Student: What are we starting from, and how does it sit?

The target, an ArsR family transcriptional regulator from Ignisphaera: MTILQKYALSIPEHIRKKIDVLGRPCIWSIVAHLNSLDDKTINITSLITKLNSNYNHTIKCVELMKSLDMVQEVRVGRVRLIKLNVDNEFVKAIIDILGL

The starting nanobody: EVQLQASGGGFVQPGGSLRLSCAASGATFTTGNIGWFRQAPGKEREFVSAILDFRGVTHYYADSVKGRFTISRDNSKNTVYLQMNSLRAEDTATYYCAWQDSRSRDGDIDYWGQGTQVTVSS

Tutor: It lies mainly against the target's strands and adjoining loops. The binder's Phe54, in CDR2, rests among target residues including Val74, Leu81 and Lys83. Its framework Tyr60 covers the target's Thr41 to Asn43, while its Phe37 and Phe47 meet the target's Val76. Numbering is sequential along each chain, with no antibody scheme. All structures and effects here are computed, not measured.

Student: What happens if the binder goes from phenylalanine 54 to tyrosine and glycine 107 to proline?

Tutor: Phe54 also hydrogen-bonds through its backbone to the target's Lys83, and Gly107, in CDR3, makes a backbone bond with the target's Gly77. The predicted loss is large, with no reliable pose. Proline lacks a backbone NH and tyrosine adds a hydroxyl to a close-fitting site, so either might be responsible.

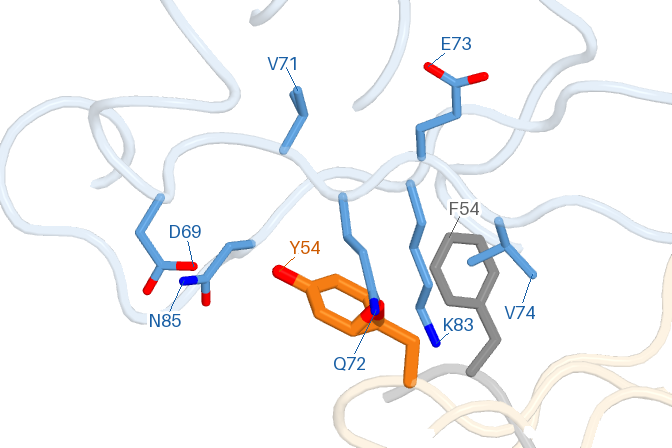
Phenylalanine 54 to tyrosine near the target's Gln72, Val74 and Lys83, with the old side chain gray, the new one orange and target residues blue. Each close-up shows one of several predicted models, with close polar atoms joined by dashes; only those that persist from model to model count as bonds in the text.

Student: And valine 57 to alanine with glycine 107 to serine?

Tutor: Val57, in CDR2, only grazes the target's Asp39, while Gly107 holds that backbone bond. The predicted effect is strongly negative, and the placement becomes uncertain. This pose may favor glycine's flexibility, though neither replacement is isolated.

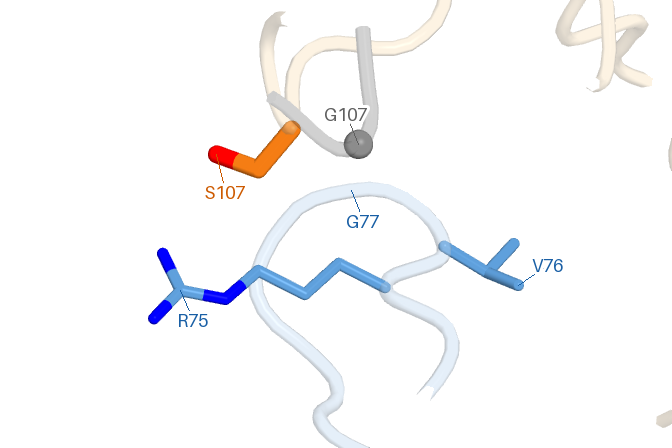
Glycine 107 to serine beside the target's Arg75, Val76 and Gly77.

Student: How about valine 57 to leucine and glutamine 100 to lysine?

Tutor: Val57 is peripheral, but Gln100, in CDR3, hydrogen-bonds to the backbone of the target's Arg75. A large predicted loss follows, without a settled pose. Losing that bond may matter if nothing compensates.

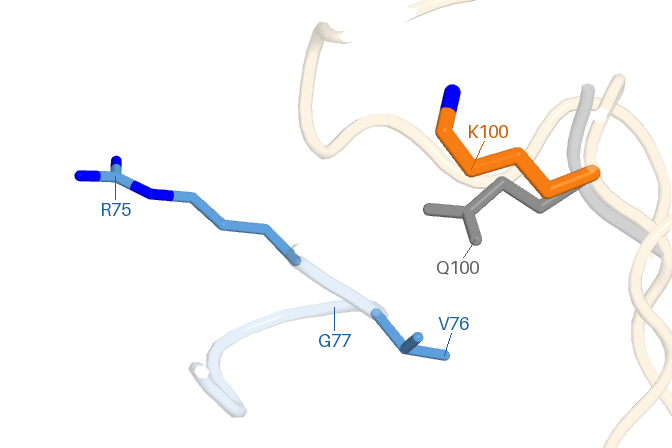
Glutamine 100 to lysine, overlaid on the earlier pose beside the target's Arg75 and Val76.

Student: What of phenylalanine 54 to serine with aspartate 106 to asparagine?

Tutor: Phe54 is extensively packed, whereas Asp106, in CDR3, brushes the target's Arg75 and Gly77. This variant brings a large predicted loss and no dependable placement. Serine probably leaves the ring's space unfilled.

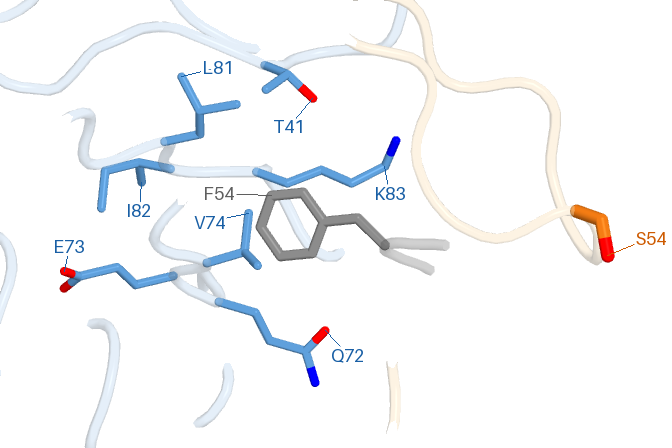
Phenylalanine 54 to serine, overlaid on the earlier pose among the target's Val74, Leu81 and Lys83.

Student: Suppose we take arginine 55 to glutamate and arginine 105 to tryptophan?

Tutor: Arg55, in CDR2, lies against the target's Gln72 and Lys83, hydrogen-bonds to its Asn85 and forms a salt bridge with its Asp87. Arg105, in CDR3, hardly reaches the target's Arg75. The predicted effect is sharply negative, leaving the pose unresolved. Reversing the charge could turn attraction to Asp87 into repulsion.

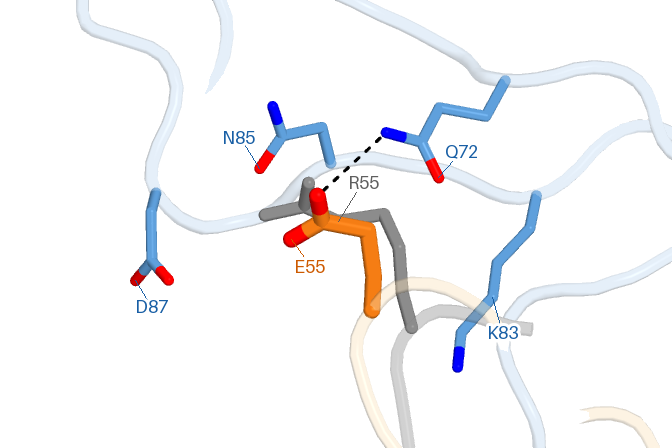
Arginine 55 to glutamate near the target's Lys83, Asn85 and Asp87.

Student: And arginine 55 to leucine with isoleucine 109 to glutamate?

Tutor: Arg55 has those polar partners, and Ile109, in CDR3, skims the target's Val76 and Gly77. The predicted loss is again large, with no trustworthy pose. Leucine cannot form a salt bridge, which may explain both results at 55.

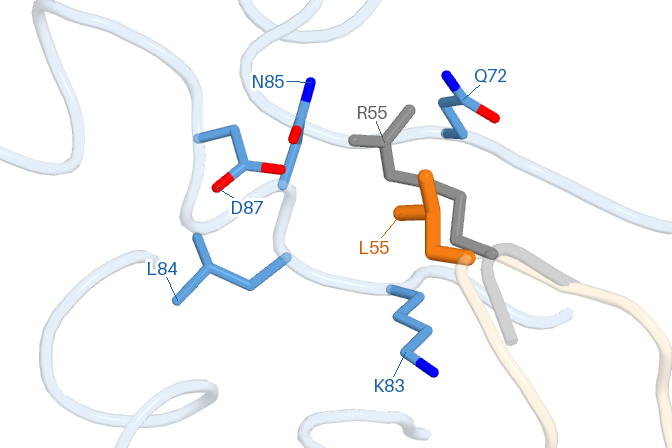
Arginine 55 to leucine near the target's Gln72, Asn85 and Asp87.

Student: What about threonine 30 to serine and glutamine 100 to glutamate?

Tutor: Thr30, in CDR1, has no consistent contact, while Gln100 bonds to the target's Arg75 backbone. The result is a large predicted loss and an uncertain placement. Glutamate might seem suited to a neighboring arginine, but it cannot donate a hydrogen bond as glutamine can.

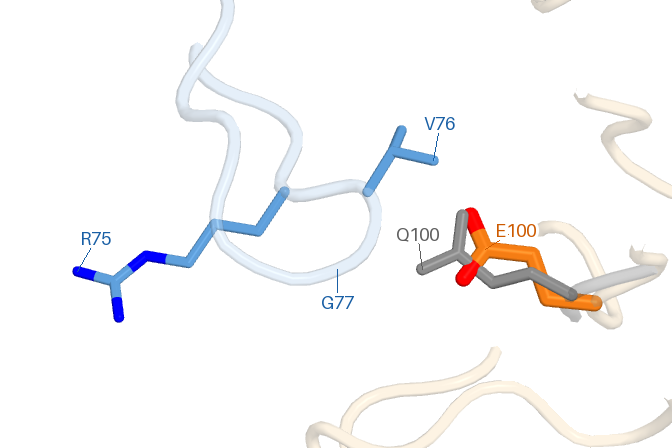
Glutamine 100 to glutamate, overlaid on the earlier pose by the target's Arg75 and Val76.

Student: How do leucine 52 to proline and phenylalanine 54 to tryptophan fare?

Tutor: Leu52, in CDR2, lightly touches the target's Val74, Val76 and Leu81, beside Phe54's site. Their predicted effect is strongly negative, and no clear pose emerges. Proline may distort the loop, or tryptophan may be too bulky.

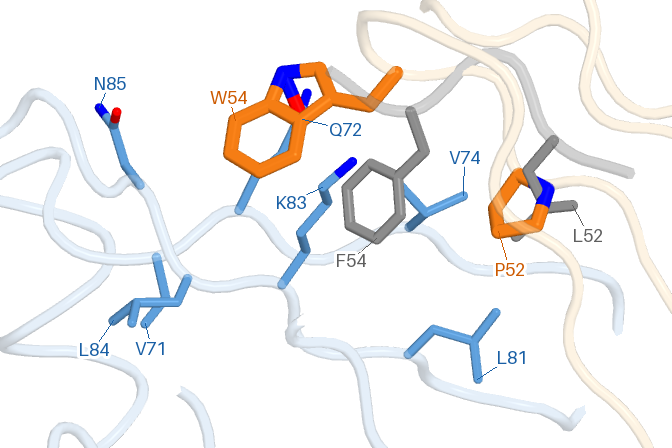
Leucine 52 to proline and phenylalanine 54 to tryptophan near the target's Val74, Leu81 and Lys83.

Student: And phenylalanine 54 to tyrosine with isoleucine 109 to valine?

Tutor: Phe54 sits closely against the target's strands, and Ile109 at the fringe. This gives a large predicted loss, without a reliable pose. Because the accompanying replacement is mild, suspicion falls on tyrosine's hydroxyl.

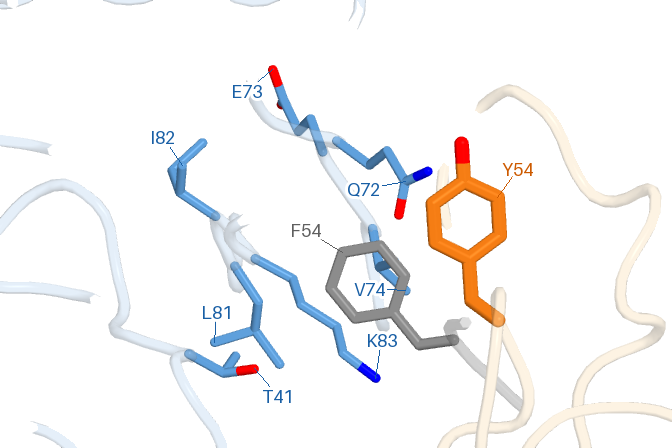
Phenylalanine 54 to tyrosine among the target's Thr41, Val74, Leu81 and Lys83.

Student: What follows from threonine 58 to glutamine and glutamine 100 to glutamate?

Tutor: Thr58, in CDR2, rests on the target's Asp39 and Thr41 and hydrogen-bonds to its Lys83. Gln100 has its bond to the target's Arg75. The predicted effect is heavily negative, with the placement unresolved. Glutamate at 100 recurs, though the longer side chain at 58 could also interfere.

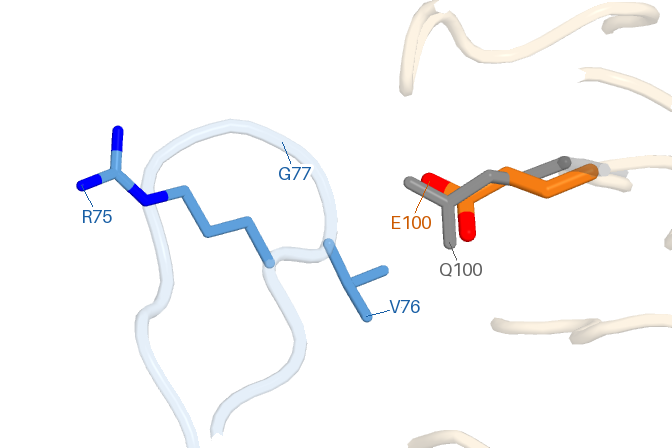
Glutamine 100 to glutamate, overlaid on the earlier pose near the target's Arg75 to Gly77.

Student: And valine 57 to proline with threonine 58 to serine?

Tutor: Val57 grazes the target's Asp39, and Thr58 both packs and bonds there. The predicted loss is large, and the pose is in doubt. Proline may bend CDR2 unfavorably, while serine gives up a methyl group for packing.

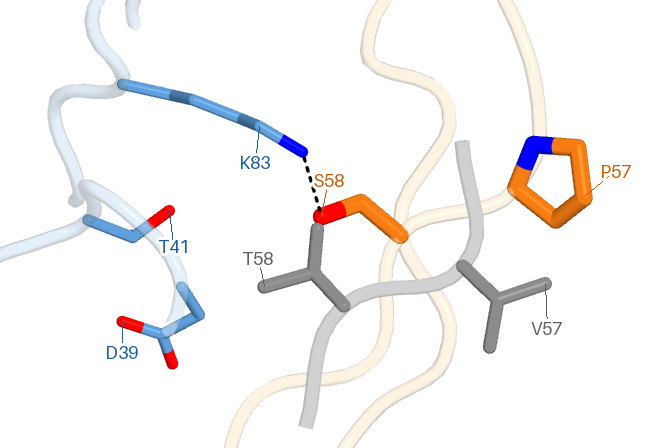
Valine 57 to proline and threonine 58 to serine by the target's Asp39, Thr41 and Lys83.

Student: What about glutamine 100 to arginine and glycine 107 to aspartate?

Tutor: Both original residues bond to the target's backbone, at Arg75 and Gly77 respectively. This is a clear predicted gain, and the variant becomes the running best.

The pose shifts. Arg100 lies against the target's Arg75 and Val76, despite the like charge, and Asp107 makes no lasting contact. The binder's Asn33, in CDR1, now meets the target's Val74 and Val76 and bonds to its Arg75 backbone. Gone are the binder's Glu44 salt bridge to target Arg78, Phe47's contact with target Val76 and Phe54's backbone bond. The new packing probably outweighs these, though neither replacement can be credited alone.

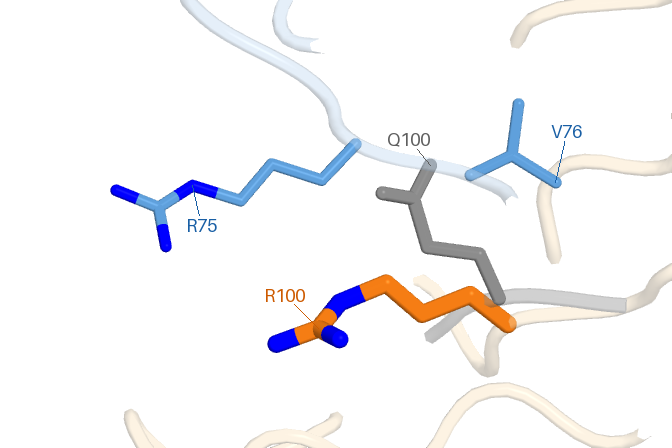
Glutamine 100 to arginine by the target's Arg75 and Val76, with the old binder overlaid on the new pose.

Student: From there, what do valine 57 to threonine and threonine 58 to valine do?

Tutor: Val57 now has no regular contact, and Thr58 still bonds to the target's Lys83. The predicted effect is plainly positive, so both carry into the running best. Thr57 stays clear of the target, while Val58 nestles against its Asp39 and Lys83. Nonpolar packing may serve better here than the hydrogen bond.

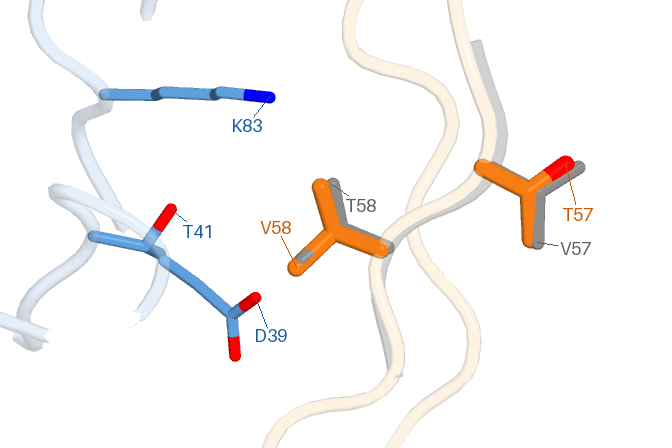
Valine 57 to threonine and threonine 58 to valine beside the target's Asp39, Thr41 and Lys83.

Student: And alanine 50 to glycine with leucine 52 to threonine?

Tutor: In CDR2, Ala50 brushes the target's Val76, and Leu52 now presses on its Val74 and Leu81. Against the running best, the predicted loss is large, with no firm placement. Both replacements remove hydrocarbon, probably leaving this hydrophobic patch less covered.

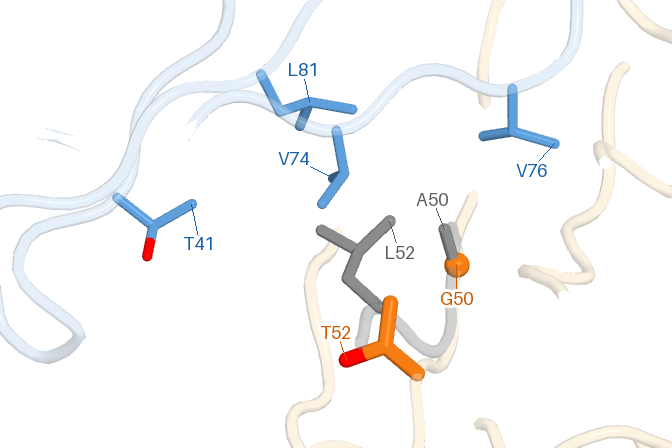
Alanine 50 to glycine and leucine 52 to threonine, overlaid on the earlier pose near the target's Val74, Val76 and Leu81.

Student: How about phenylalanine 54 to glutamine and aspartate 110 to tryptophan?

Tutor: Phe54 retains its broad packing. Asp110, in CDR3, touches the target's Val76 and Gly77 and bonds to the backbone of its Gly77 and Arg78. The predicted effect is strongly negative, and the pose is unreliable. Losing either the ring or those bonds could account for it.

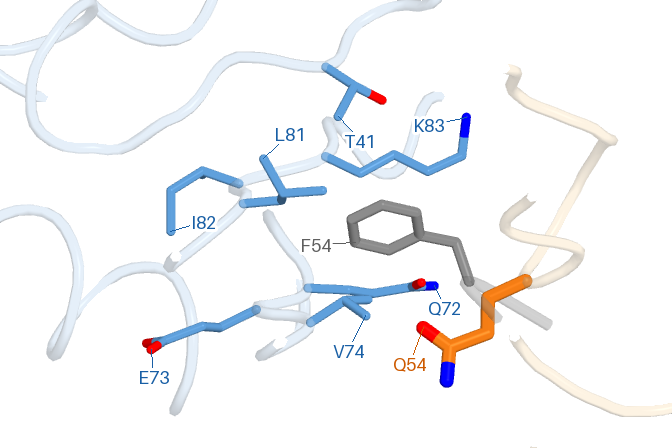
Phenylalanine 54 to glutamine among the target's Val74, Leu81 and Lys83.

Student: What about aspartate 53 to valine and glycine 56 to aspartate?

Tutor: In CDR2, Asp53 just reaches the target's Val74, and Gly56 has no steady partner. A clear predicted gain makes this the running best. Val53 lightly touches the target's Gln72 and Val74, and Asp56 forms a salt bridge with its Lys83. That charge pairing is the likeliest reason, though it is not isolated.

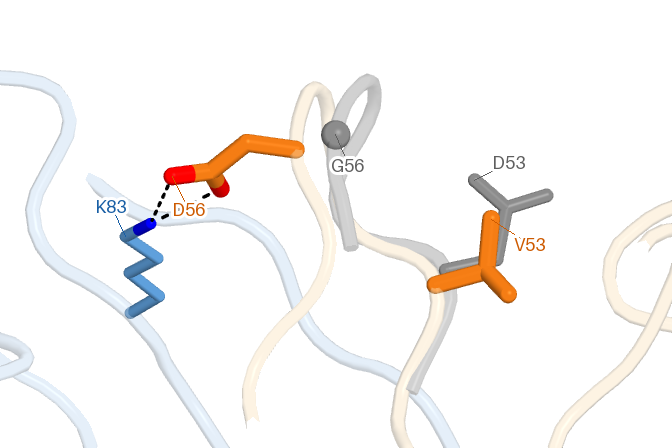
Aspartate 53 to valine and glycine 56 to aspartate, with the target's Lys83.

Student: And leucine 52 to proline with alanine 98 to phenylalanine?

Tutor: Leu52 covers the target's Val74 and Leu81, and Ala98, in CDR3, grazes its Val76. The variant shows a large predicted loss, with no convincing pose. Proline may spoil leucine's packing, or phenylalanine may crowd its neighbors.

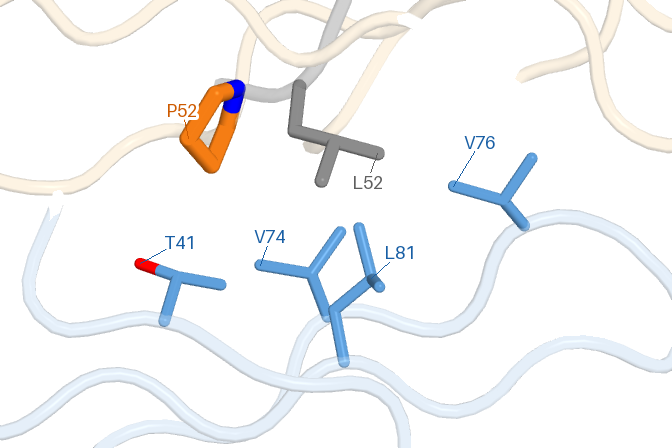
Leucine 52 to proline near the target's Val74, Val76 and Leu81.

Student: Which design is best overall?

Tutor: The one carrying Val53, Asp56, Thr57, Val58, Arg100 and Asp107. It shows a large predicted gain over the start, and its interface is modelled with confidence.

Its sequence: EVQLQASGGGFVQPGGSLRLSCAASGATFTTGNIGWFRQAPGKEREFVSAILVFRDTVHYYADSVKGRFTISRDNSKNTVYLQMNSLRAEDTATYYCAWRDSRSRDDDIDYWGQGTQVTVSS

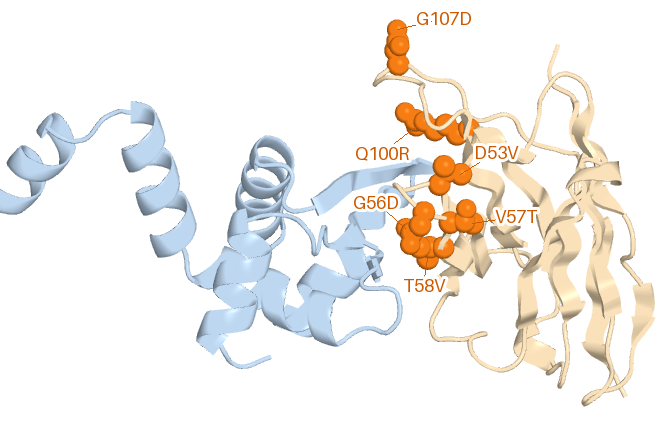
The final complex, with the target pale blue, the binder pale orange and side chains that differ from the start as orange spheres.

Student: So what does this target want from a binder?

Tutor: The predictions favor hydrophobic cover over the target's Val74 and Leu81, from leucine at binder position 52 and phenylalanine at 54, with Tyr60 alongside, bonding to the target's Asn43. Around the target's Lys83, they favor an acid at 56 and a compact nonpolar side chain at 58. Arginine suits 55, where it ends up paired with the target's Asp69.

Along the target's Arg75 to Gly77, they favor backbone hydrogen bonds from the binder's Asn33 and Asp110, plus packing from Arg100, introduced together with Asp107. The framework's Phe37, Phe47 and Trp112 cover the target's Gly77 and Val79.

They disfavor replacing Phe54, shortening Leu52, removing the positive charge at 55, putting proline in CDR2, and lysine or glutamate at 100. Since every replacement came in a pair, these preferences for single positions remain inferences.